Substitutions in a nanobody against ClgR

The starting design was a 126-residue nanobody, modelled with its CDR2 and CDR3 loops against a largely helical surface of ClgR, a transcriptional regulator from Mycobacteriales. Structures and binding outcomes here were all computed, and none was checked by experiment.

Target sequence: MNVALVDDPVRVGATVRALRESNGWALGKFSSVIGMSHGHLANIEAGRKRCTPEMARKIADVLGVPLAAITTGIAPEVIAG

Starting nanobody: QVQLVESGGGPVEAGGSLRLSCAASGRTFSIKVMAWFRQAPGKEREFLSVLFMRSGLTSIADSVKGRFTMSRDPAKITVYLQMNGLKPEDTAVYYCAAISRGPLSRIFEPSGYDDWGQGTQVTVSS

Folding the sequences together gives this model.
């Protein structure tokens, strides 16, 4: 079953960037620790690419914040037939 | 408030393997990350790996990627460093460290860590 963050990707991305910067993380080191490319993380932060629940959990953990700081919920993704 | 005890060090031949352990006790519920560093004679402490306690996420230094793996025992606050393909250059005192307070952006620097073990010697002979 696929699940997705319920929040707007632009809002999620902006929150991730703000938390990363306020906690003193450079983008490159943060992306390396999370296990994603510099460009992929930049796209997530800009809201150009959706942050998956798995990525959100890793990001929250590395930032030392609860998942609730990043998203208001996770729900089943409805796949259009 | 957190006590860290390393074990598993010792002599090993080049190409061999060792598994280091670090057992944590005390206020272990506050630990956010546990990490391995090493210090060779005359050198500064070198970051090797970190494990984020909540998710189990690990990050490994490029210098040992593919040879070293960090893991944890899910039943206890114990982390491991599996070292394969050991070389004489890996000879060092290996340290376990933990962050319970402070920013996680300093996980690569020894000064970012609150608690340290006393270290375990690894000696790789040719």
């Amino acid at each position: 079953m696929n699940v997705a963050l319920v929040d707007d990707p632009v809002r999620v991305g902006a929150t991730v960037r703000a938390l990363r910067e306020s906690n003193g993380w450079a983008l490159g080191k943060f992306s390396s620790v999370i296990g994603m490319s510099h460009g992929h993380l930049a796209n997530i932060e800009a809201g150009r690419k959706r942050c998956t629940p798995e990525m959100a959990r890793k990001i929250a953990d590395v930032l030392g914040v609860p998942l609730a700081a990043i998203t208001t919920g996770i729900a089943p993704e409805v796949i259009a037939g | 408030q957190v006590q860290l005890v390393e074990s598993g060090g010792g002599p090993v031949e080049a190409g061999g393997s060792l598994r280091l352990s670090c057992a944590a006790s005390g206020r272990t519920f506050s630990i956010k990350v546990m990490a391995w560093f090493r210090q060779a004679p005359g050198k500064e402490r070198e970051f090797l790996s970190v494990l984020f306690m909540r998710s189990g996420l690990t990050s490994i230094a490029d210098s040992v990627k593919g040879r070293f793996t960090m893991s944890r025992d899910p039943a206890k606050i114990t982390v491991y460093l599996q070292m394969n393909g050991l070389k004489p250059e890996d000879t060092a005192v290996y340290y376990c460290a933990a962050i319970s307070r402070g920013p996680l952006s300093r996980i690569f620097e020894p000064s970012g860590y609150d608690d340290w073990g006393q270290g375990t010697q690894v000696t790789v002979s040719s």

Numbering is sequential along each chain, not by an antibody scheme. In CDR2, Phe52 lay against target Val33, Asp61 and Val62, Ser55 hydrogen-bonded to target Asp61, Leu57 met target Lys58, and Ser59 met target Val33. In CDR3, Ser105 hydrogen-bonded to the backbone of target Asn23, Ile107 rested on target Trp25, and Phe108 covered target Trp25, Lys29 and Val33. Every substitution was in the nanobody, and each step was compared with the baseline, the best design up to then.

The first step, p.Leu57Lys + p.Ser59Leu, sent computed binding sharply down. The variant could not be placed reliably on the target. A positive charge where leucine had met target Lys58 may have been repelled, though the larger residue at 59 could also have contributed.

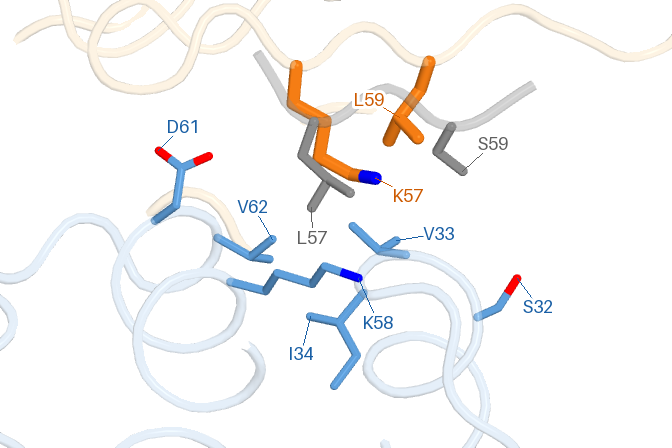
p.Leu57Lys + p.Ser59Leu near target Val33, Ile34 and Lys58, with old side chains gray, new ones orange and target residues blue. Each close-up shows one of several predicted models, with close polar atoms joined by dashes; the text counts only contacts that most of the models share.

With p.Ser55Thr + p.Ile107Val, computed binding went up. Threonine kept serine's hydrogen bonds to target Asp61 and added contact with target Arg57 and Lys58, plausibly through its extra methyl group. The shorter Val107 only grazed target Trp25. Nanobody Lys32 gained a hydrogen bond to the backbone of target Gly64, which nanobody Leu104 now also met. Neither substitution could be credited alone, and both entered the baseline.

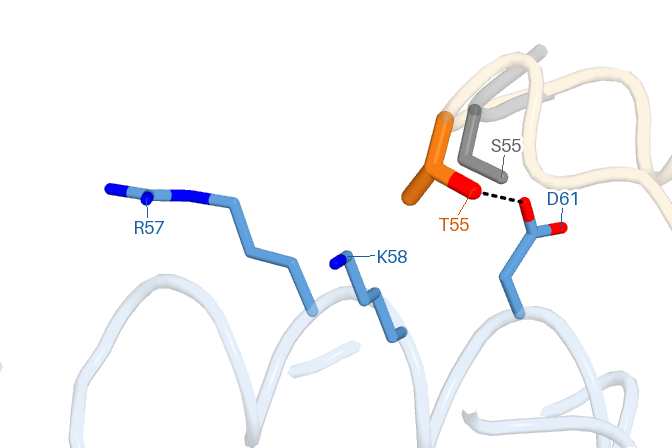
p.Ser55Thr beside target Arg57, Lys58 and Asp61.

Computed binding went down with p.Met53Phe + p.Ser105Arg. Position 53 remained marginal to target Asp61. Arginine lost serine's hydrogen bond to target Asn23 and its contact with Gly24 and Trp25, a loss that new contacts between nanobody Leu104 and target Leu63 apparently did not offset.

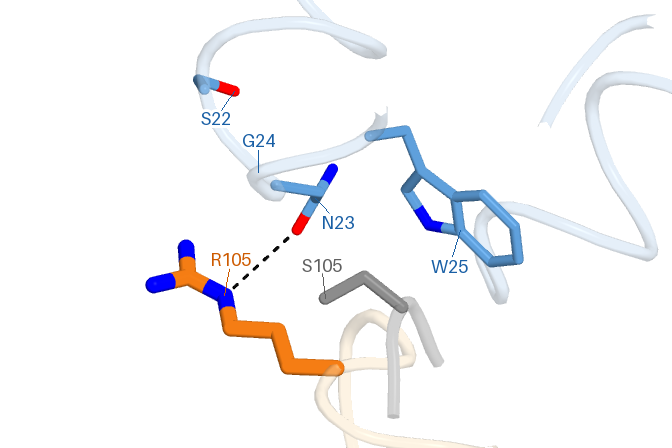
p.Ser105Arg near target Asn23, Gly24 and Trp25.

Next came p.Thr55Lys, and computed binding went far down. No dependable bound arrangement emerged. Although lysine could in principle pair with target Asp61, it removed the short hydroxyl-bearing side chain and brought positive charge near target Arg57 and Lys58.

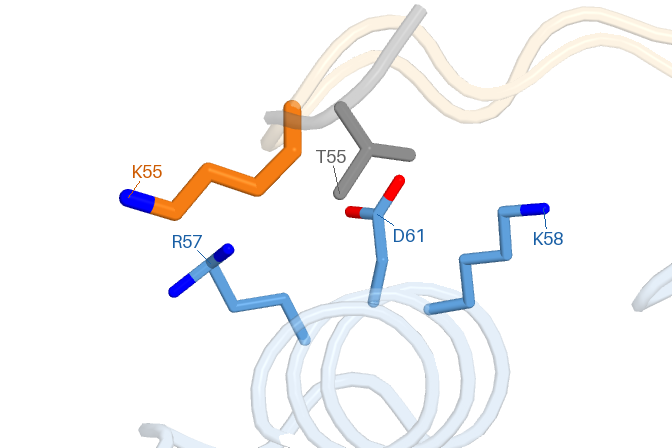
p.Thr55Lys beside target Arg57, Lys58 and Asp61.

After p.Leu57Arg, computed binding went down steeply, and the nanobody's position was uncertain. The baseline leucine lay against target Val33, Ile34 and Lys58. This patch, nonpolar with a positive neighbour, probably suited a long cation poorly, consistent with the earlier lysine.

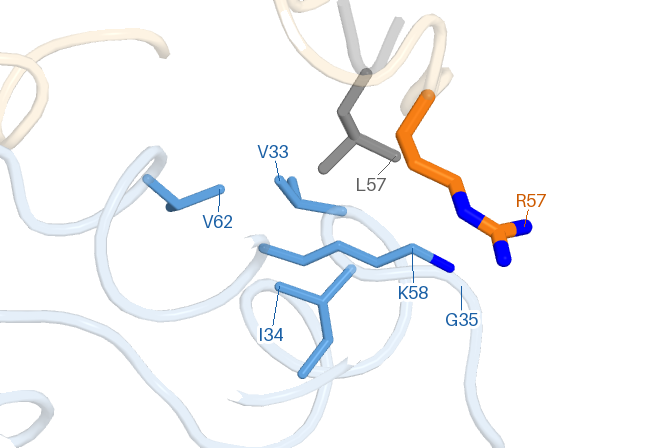
p.Leu57Arg near target Val33, Ile34 and Lys58.

The pair p.Met53Val + p.Ser105Tyr took computed binding down. Valine, like methionine, hardly reached target Asp61. Tyrosine lay along target Asn23, Gly24 and Trp25 but lacked serine's hydrogen bond, and nanobody Lys32 and Leu104 lost their contacts with target Gly64. The ring seemed a poor exchange for a small, well-placed hydroxyl, though the effect of Val53 was not separated out.

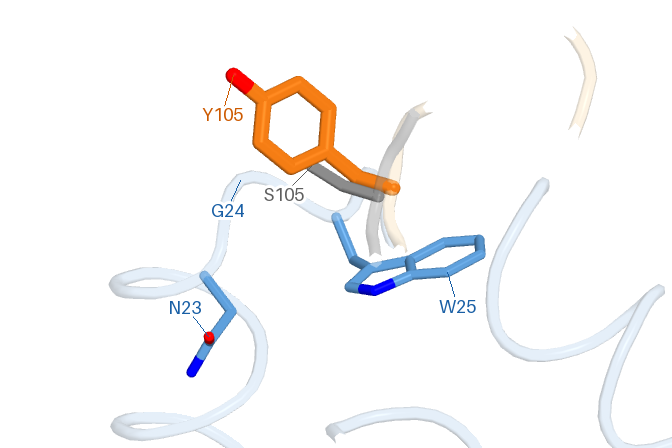
p.Ser105Tyr against target Asn23, Gly24 and Trp25.

For p.Val33Ala, in the nanobody's CDR1, computed binding went up. Neither valine nor alanine made lasting contact with the target, and nanobody Lys32 and Leu104 even gave up their contacts with target Gly64. The contacts did not explain the gain, which may have come indirectly from how the loops settled. Ala33 joined the baseline.

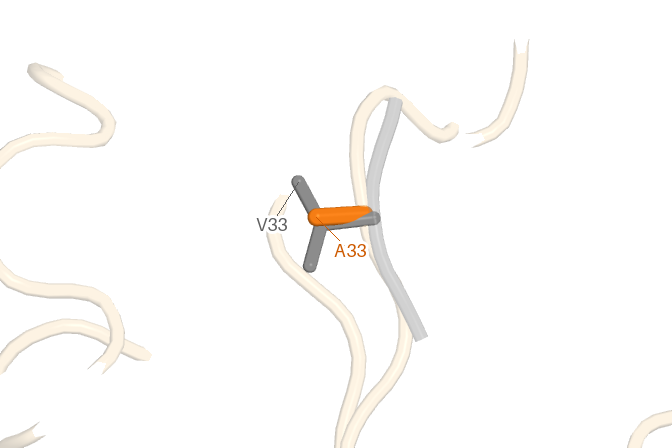
p.Val33Ala in the nanobody, with no target residue close enough to draw.

Computed binding went a long way down with p.Leu104Phe. Phenylalanine kept leucine's contact with target Val62 and added Gly64, but nanobody Phe52 came away from target Asp61. The ring may have disturbed the seating of CDR2.

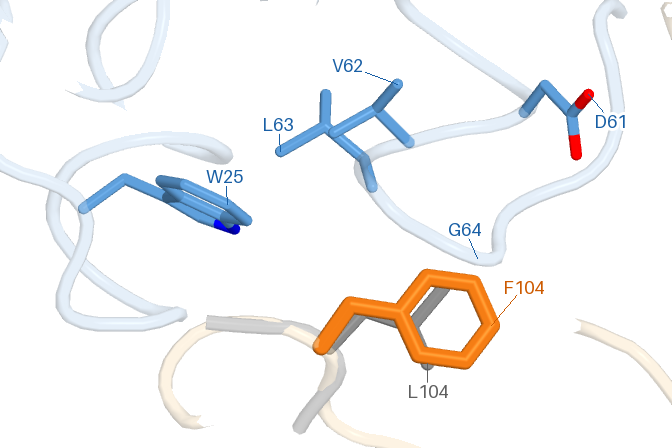
p.Leu104Phe near target Trp25, Val62 and Gly64.

Combining p.Thr55Lys + p.Gly56Thr drove computed binding sharply down. The model could not settle on a complex. Gly56 had only brushed target Asp61, and since Lys55 alone had already been as disruptive, this step said little about Thr56.

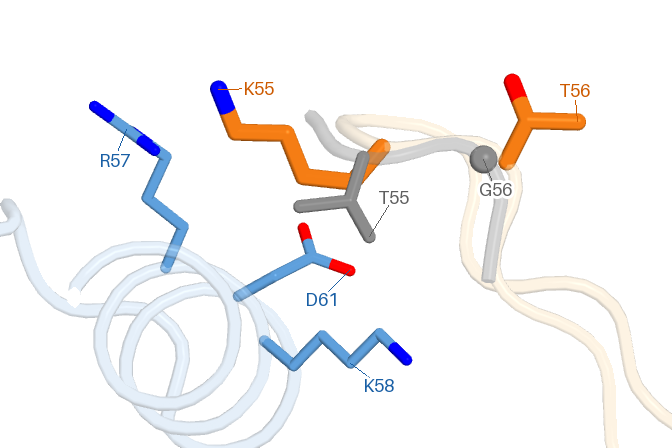
p.Thr55Lys + p.Gly56Thr near target Arg57, Lys58 and Asp61.

With p.Thr55Val + p.Leu104Ile, computed binding went far down. No trustworthy placement was found. Valine has threonine's shape without its hydroxyl, suggesting that hydrogen bonding to target Asp61 mattered, but the changed branching at 104, beside target Val62, might also have been responsible.

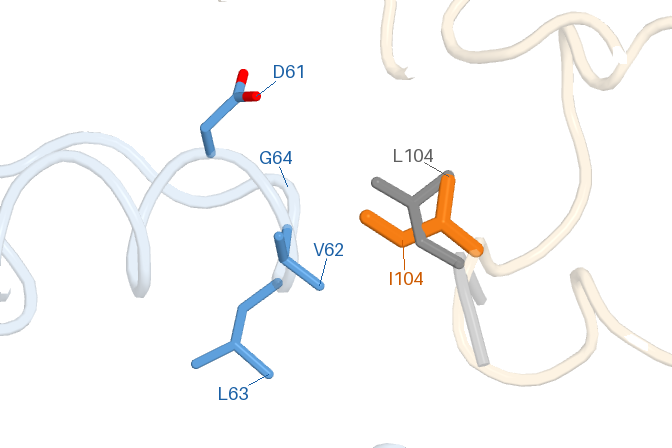
p.Leu104Ile near target Val62, Leu63 and Gly64.

Under p.Arg54Ser + p.Phe108Trp, computed binding went down. Serine retained the backbone hydrogen bond to target Asp61 but lost arginine's bond to the backbone of target Val65. Tryptophan covered the same target Trp25, Lys29 and Val33 as phenylalanine. The missing bond was the visible cost, although the larger ring may also have fitted less well.

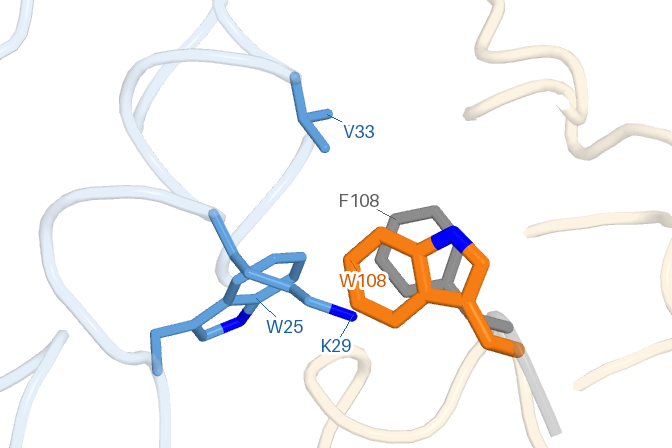
p.Phe108Trp against target Trp25, Lys29 and Val33.

The step p.Leu57Phe + p.Leu104Ser brought computed binding down heavily. Phe57 kept leucine's partners, target Val33, Ile34 and Lys58, whereas Ser104 left target Val62. Nanobody Ser105 switched its hydrogen bond from target Asn23 to Gly24, and Val107 moved onto target Trp25. Losing the nonpolar side chain at 104 may have let CDR3 slip.

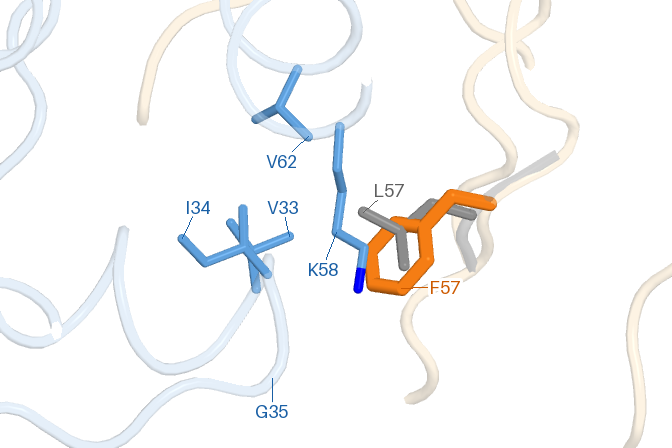
p.Leu57Phe near target Val33, Ile34 and Lys58.

Computed binding went sharply down on introducing p.Gly56Pro. Glycine's slight contact with target Asp61 vanished, as did that residue's contact with nanobody Phe52. Nanobody Arg54 gained a salt bridge to target Asp61 and a hydrogen bond to the backbone of target Ala60, but rigid proline probably distorted a turn that needed glycine's freedom.

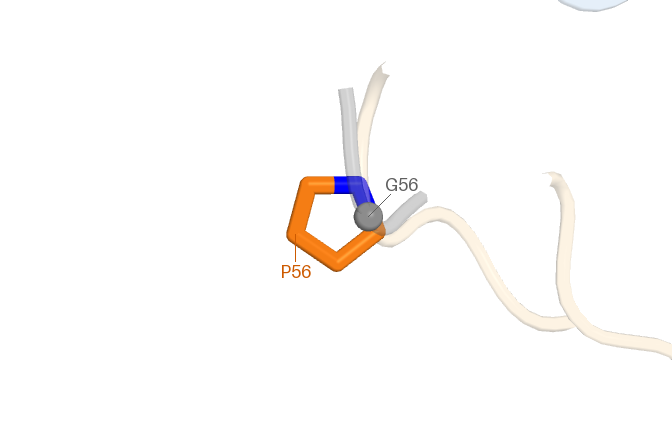
p.Gly56Pro, with no target residue close enough to draw.

For p.Met53Lys + p.Phe108Val, computed binding went down by a wide margin. Position 53 stayed peripheral, while valine no longer reached target Trp25, Lys29 or Val33. Nanobody Ser105 lost contact with target Gly24, and Arg54 gained a bond to the backbone of target Ala60. Removal of the aromatic cover was the likelier cause.

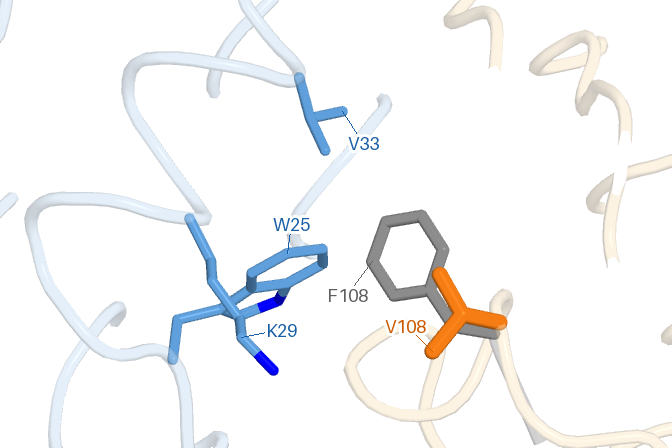
p.Phe108Val near target Trp25, Lys29 and Val33.

The single substitution p.Lys32His moved computed binding down. Both side chains only skimmed target Asp61 and Gly64, so the contacts offered no explanation. Lysine's positive charge may have helped at a distance from the aspartate.

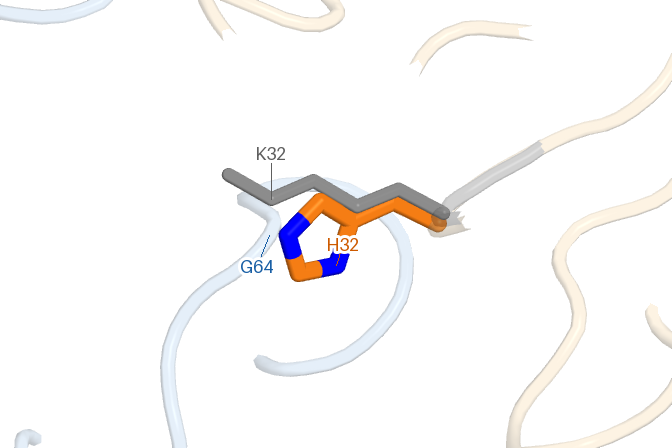
p.Lys32His near target Gly64.

With p.Phe52Arg + p.Phe108Met, computed binding went steeply down. The bound geometry became unreliable. Both rings had lain against target Val33, with Phe52 also reaching target Asp61 and Val62, and Phe108 target Trp25 and Lys29. A charged chain and a flexible one presumably covered this largely nonpolar surface poorly.

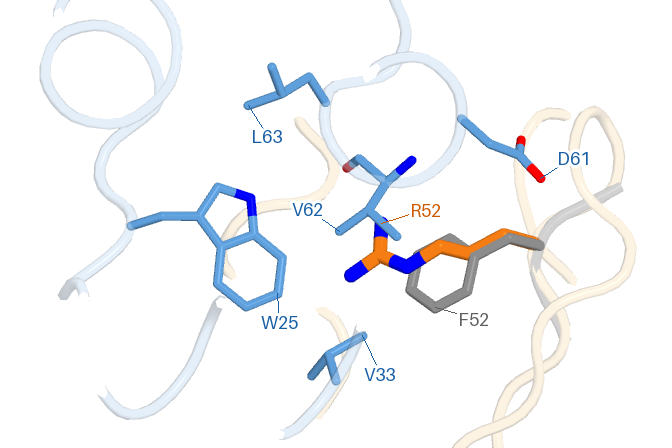
p.Phe52Arg near target Val33, Asp61 and Val62, with the variant laid onto the earlier design's pose.

Computed binding went far down for p.Lys32Gly + p.Leu104Ile. Glycine lost lysine's faint contact with target Gly64. Ile104 shifted from target Val62 to Leu63 and Gly64, making backbone hydrogen bonds with target Trp25 and Leu63. Nanobody Val107 gained contact with target Trp25, but Ser105 lost its hold on target Asn23, Gly24 and Trp25. The new bonds apparently did not repay that displacement.

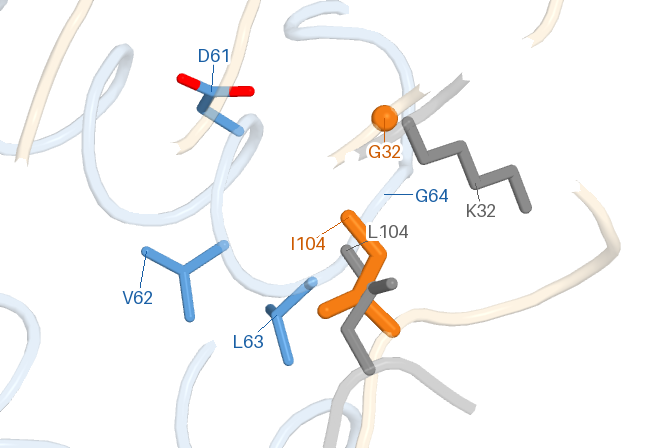
p.Leu104Ile + p.Lys32Gly near target Asp61, Val62, Leu63 and Gly64.

With p.Leu57Ile + p.Ser105Asn, computed binding went down. Isoleucine kept target Lys58 but lost Val33 and Ile34. Asparagine preserved serine's hydrogen bond to target Asn23 and its contact with Gly24 and Trp25, so the poorer reach at 57 was the more evident suspect.

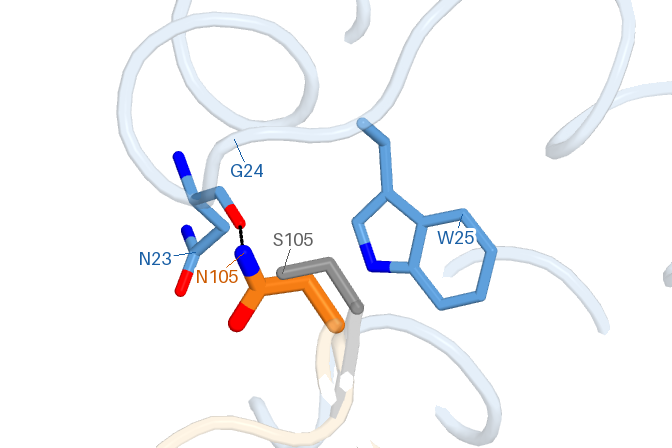
p.Ser105Asn beside target Asn23, Gly24 and Trp25.

The best design overall carried p.Val33Ala + p.Ser55Thr + p.Ile107Val. Its computed binding was far above that of the start, and its interface was predicted with moderate confidence.

Final nanobody: QVQLVESGGGPVEAGGSLRLSCAASGRTFSIKAMAWFRQAPGKEREFLSVLFMRTGLTSIADSVKGRFTMSRDPAKITVYLQMNGLKPEDTAVYYCAAISRGPLSRVFEPSGYDDWGQGTQVTVSS

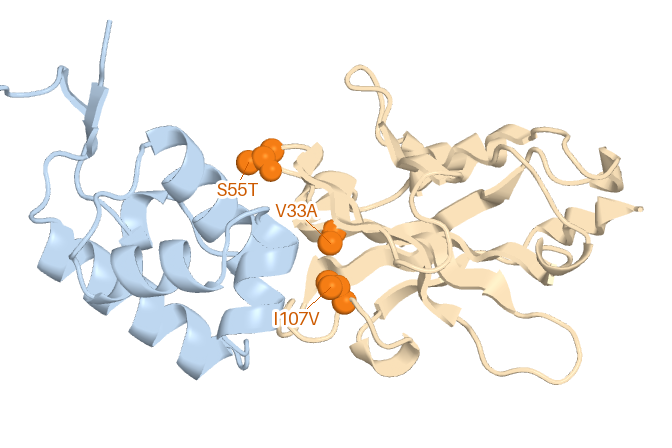
The whole final complex, with the target pale blue, the nanobody pale orange and side chains differing from the start as orange spheres.

The predictions favored a nonpolar centre with hydrogen bonds at its edges. Nanobody Phe52 and Phe108 supplied aromatic cover around target Val33, Leu57 reached target Val33, Ile34 and Lys58, and Leu104 rested on target Val62. Around them, Thr55 offered a small hydroxyl side chain to target Asp61, Arg54 bonded to target Asp61 and the Val65 backbone, and Ser105 held the backbone of target Asn23. Away from the main contacts, the predictions preferred lysine at nanobody position 32, alanine at 33 and glycine at 56.

The clearest things to avoid, each tested alone, were lysine at 55, arginine at 57, proline at 56 and phenylalanine at 104. Paired substitutions also argued, less firmly, against removing the rings at 52 and 108, placing bulky residues at 105, or giving up leucine at 57 or 104. Extra contacts did not raise predicted binding in variants where established ones in CDR2 or CDR3 were pulled away.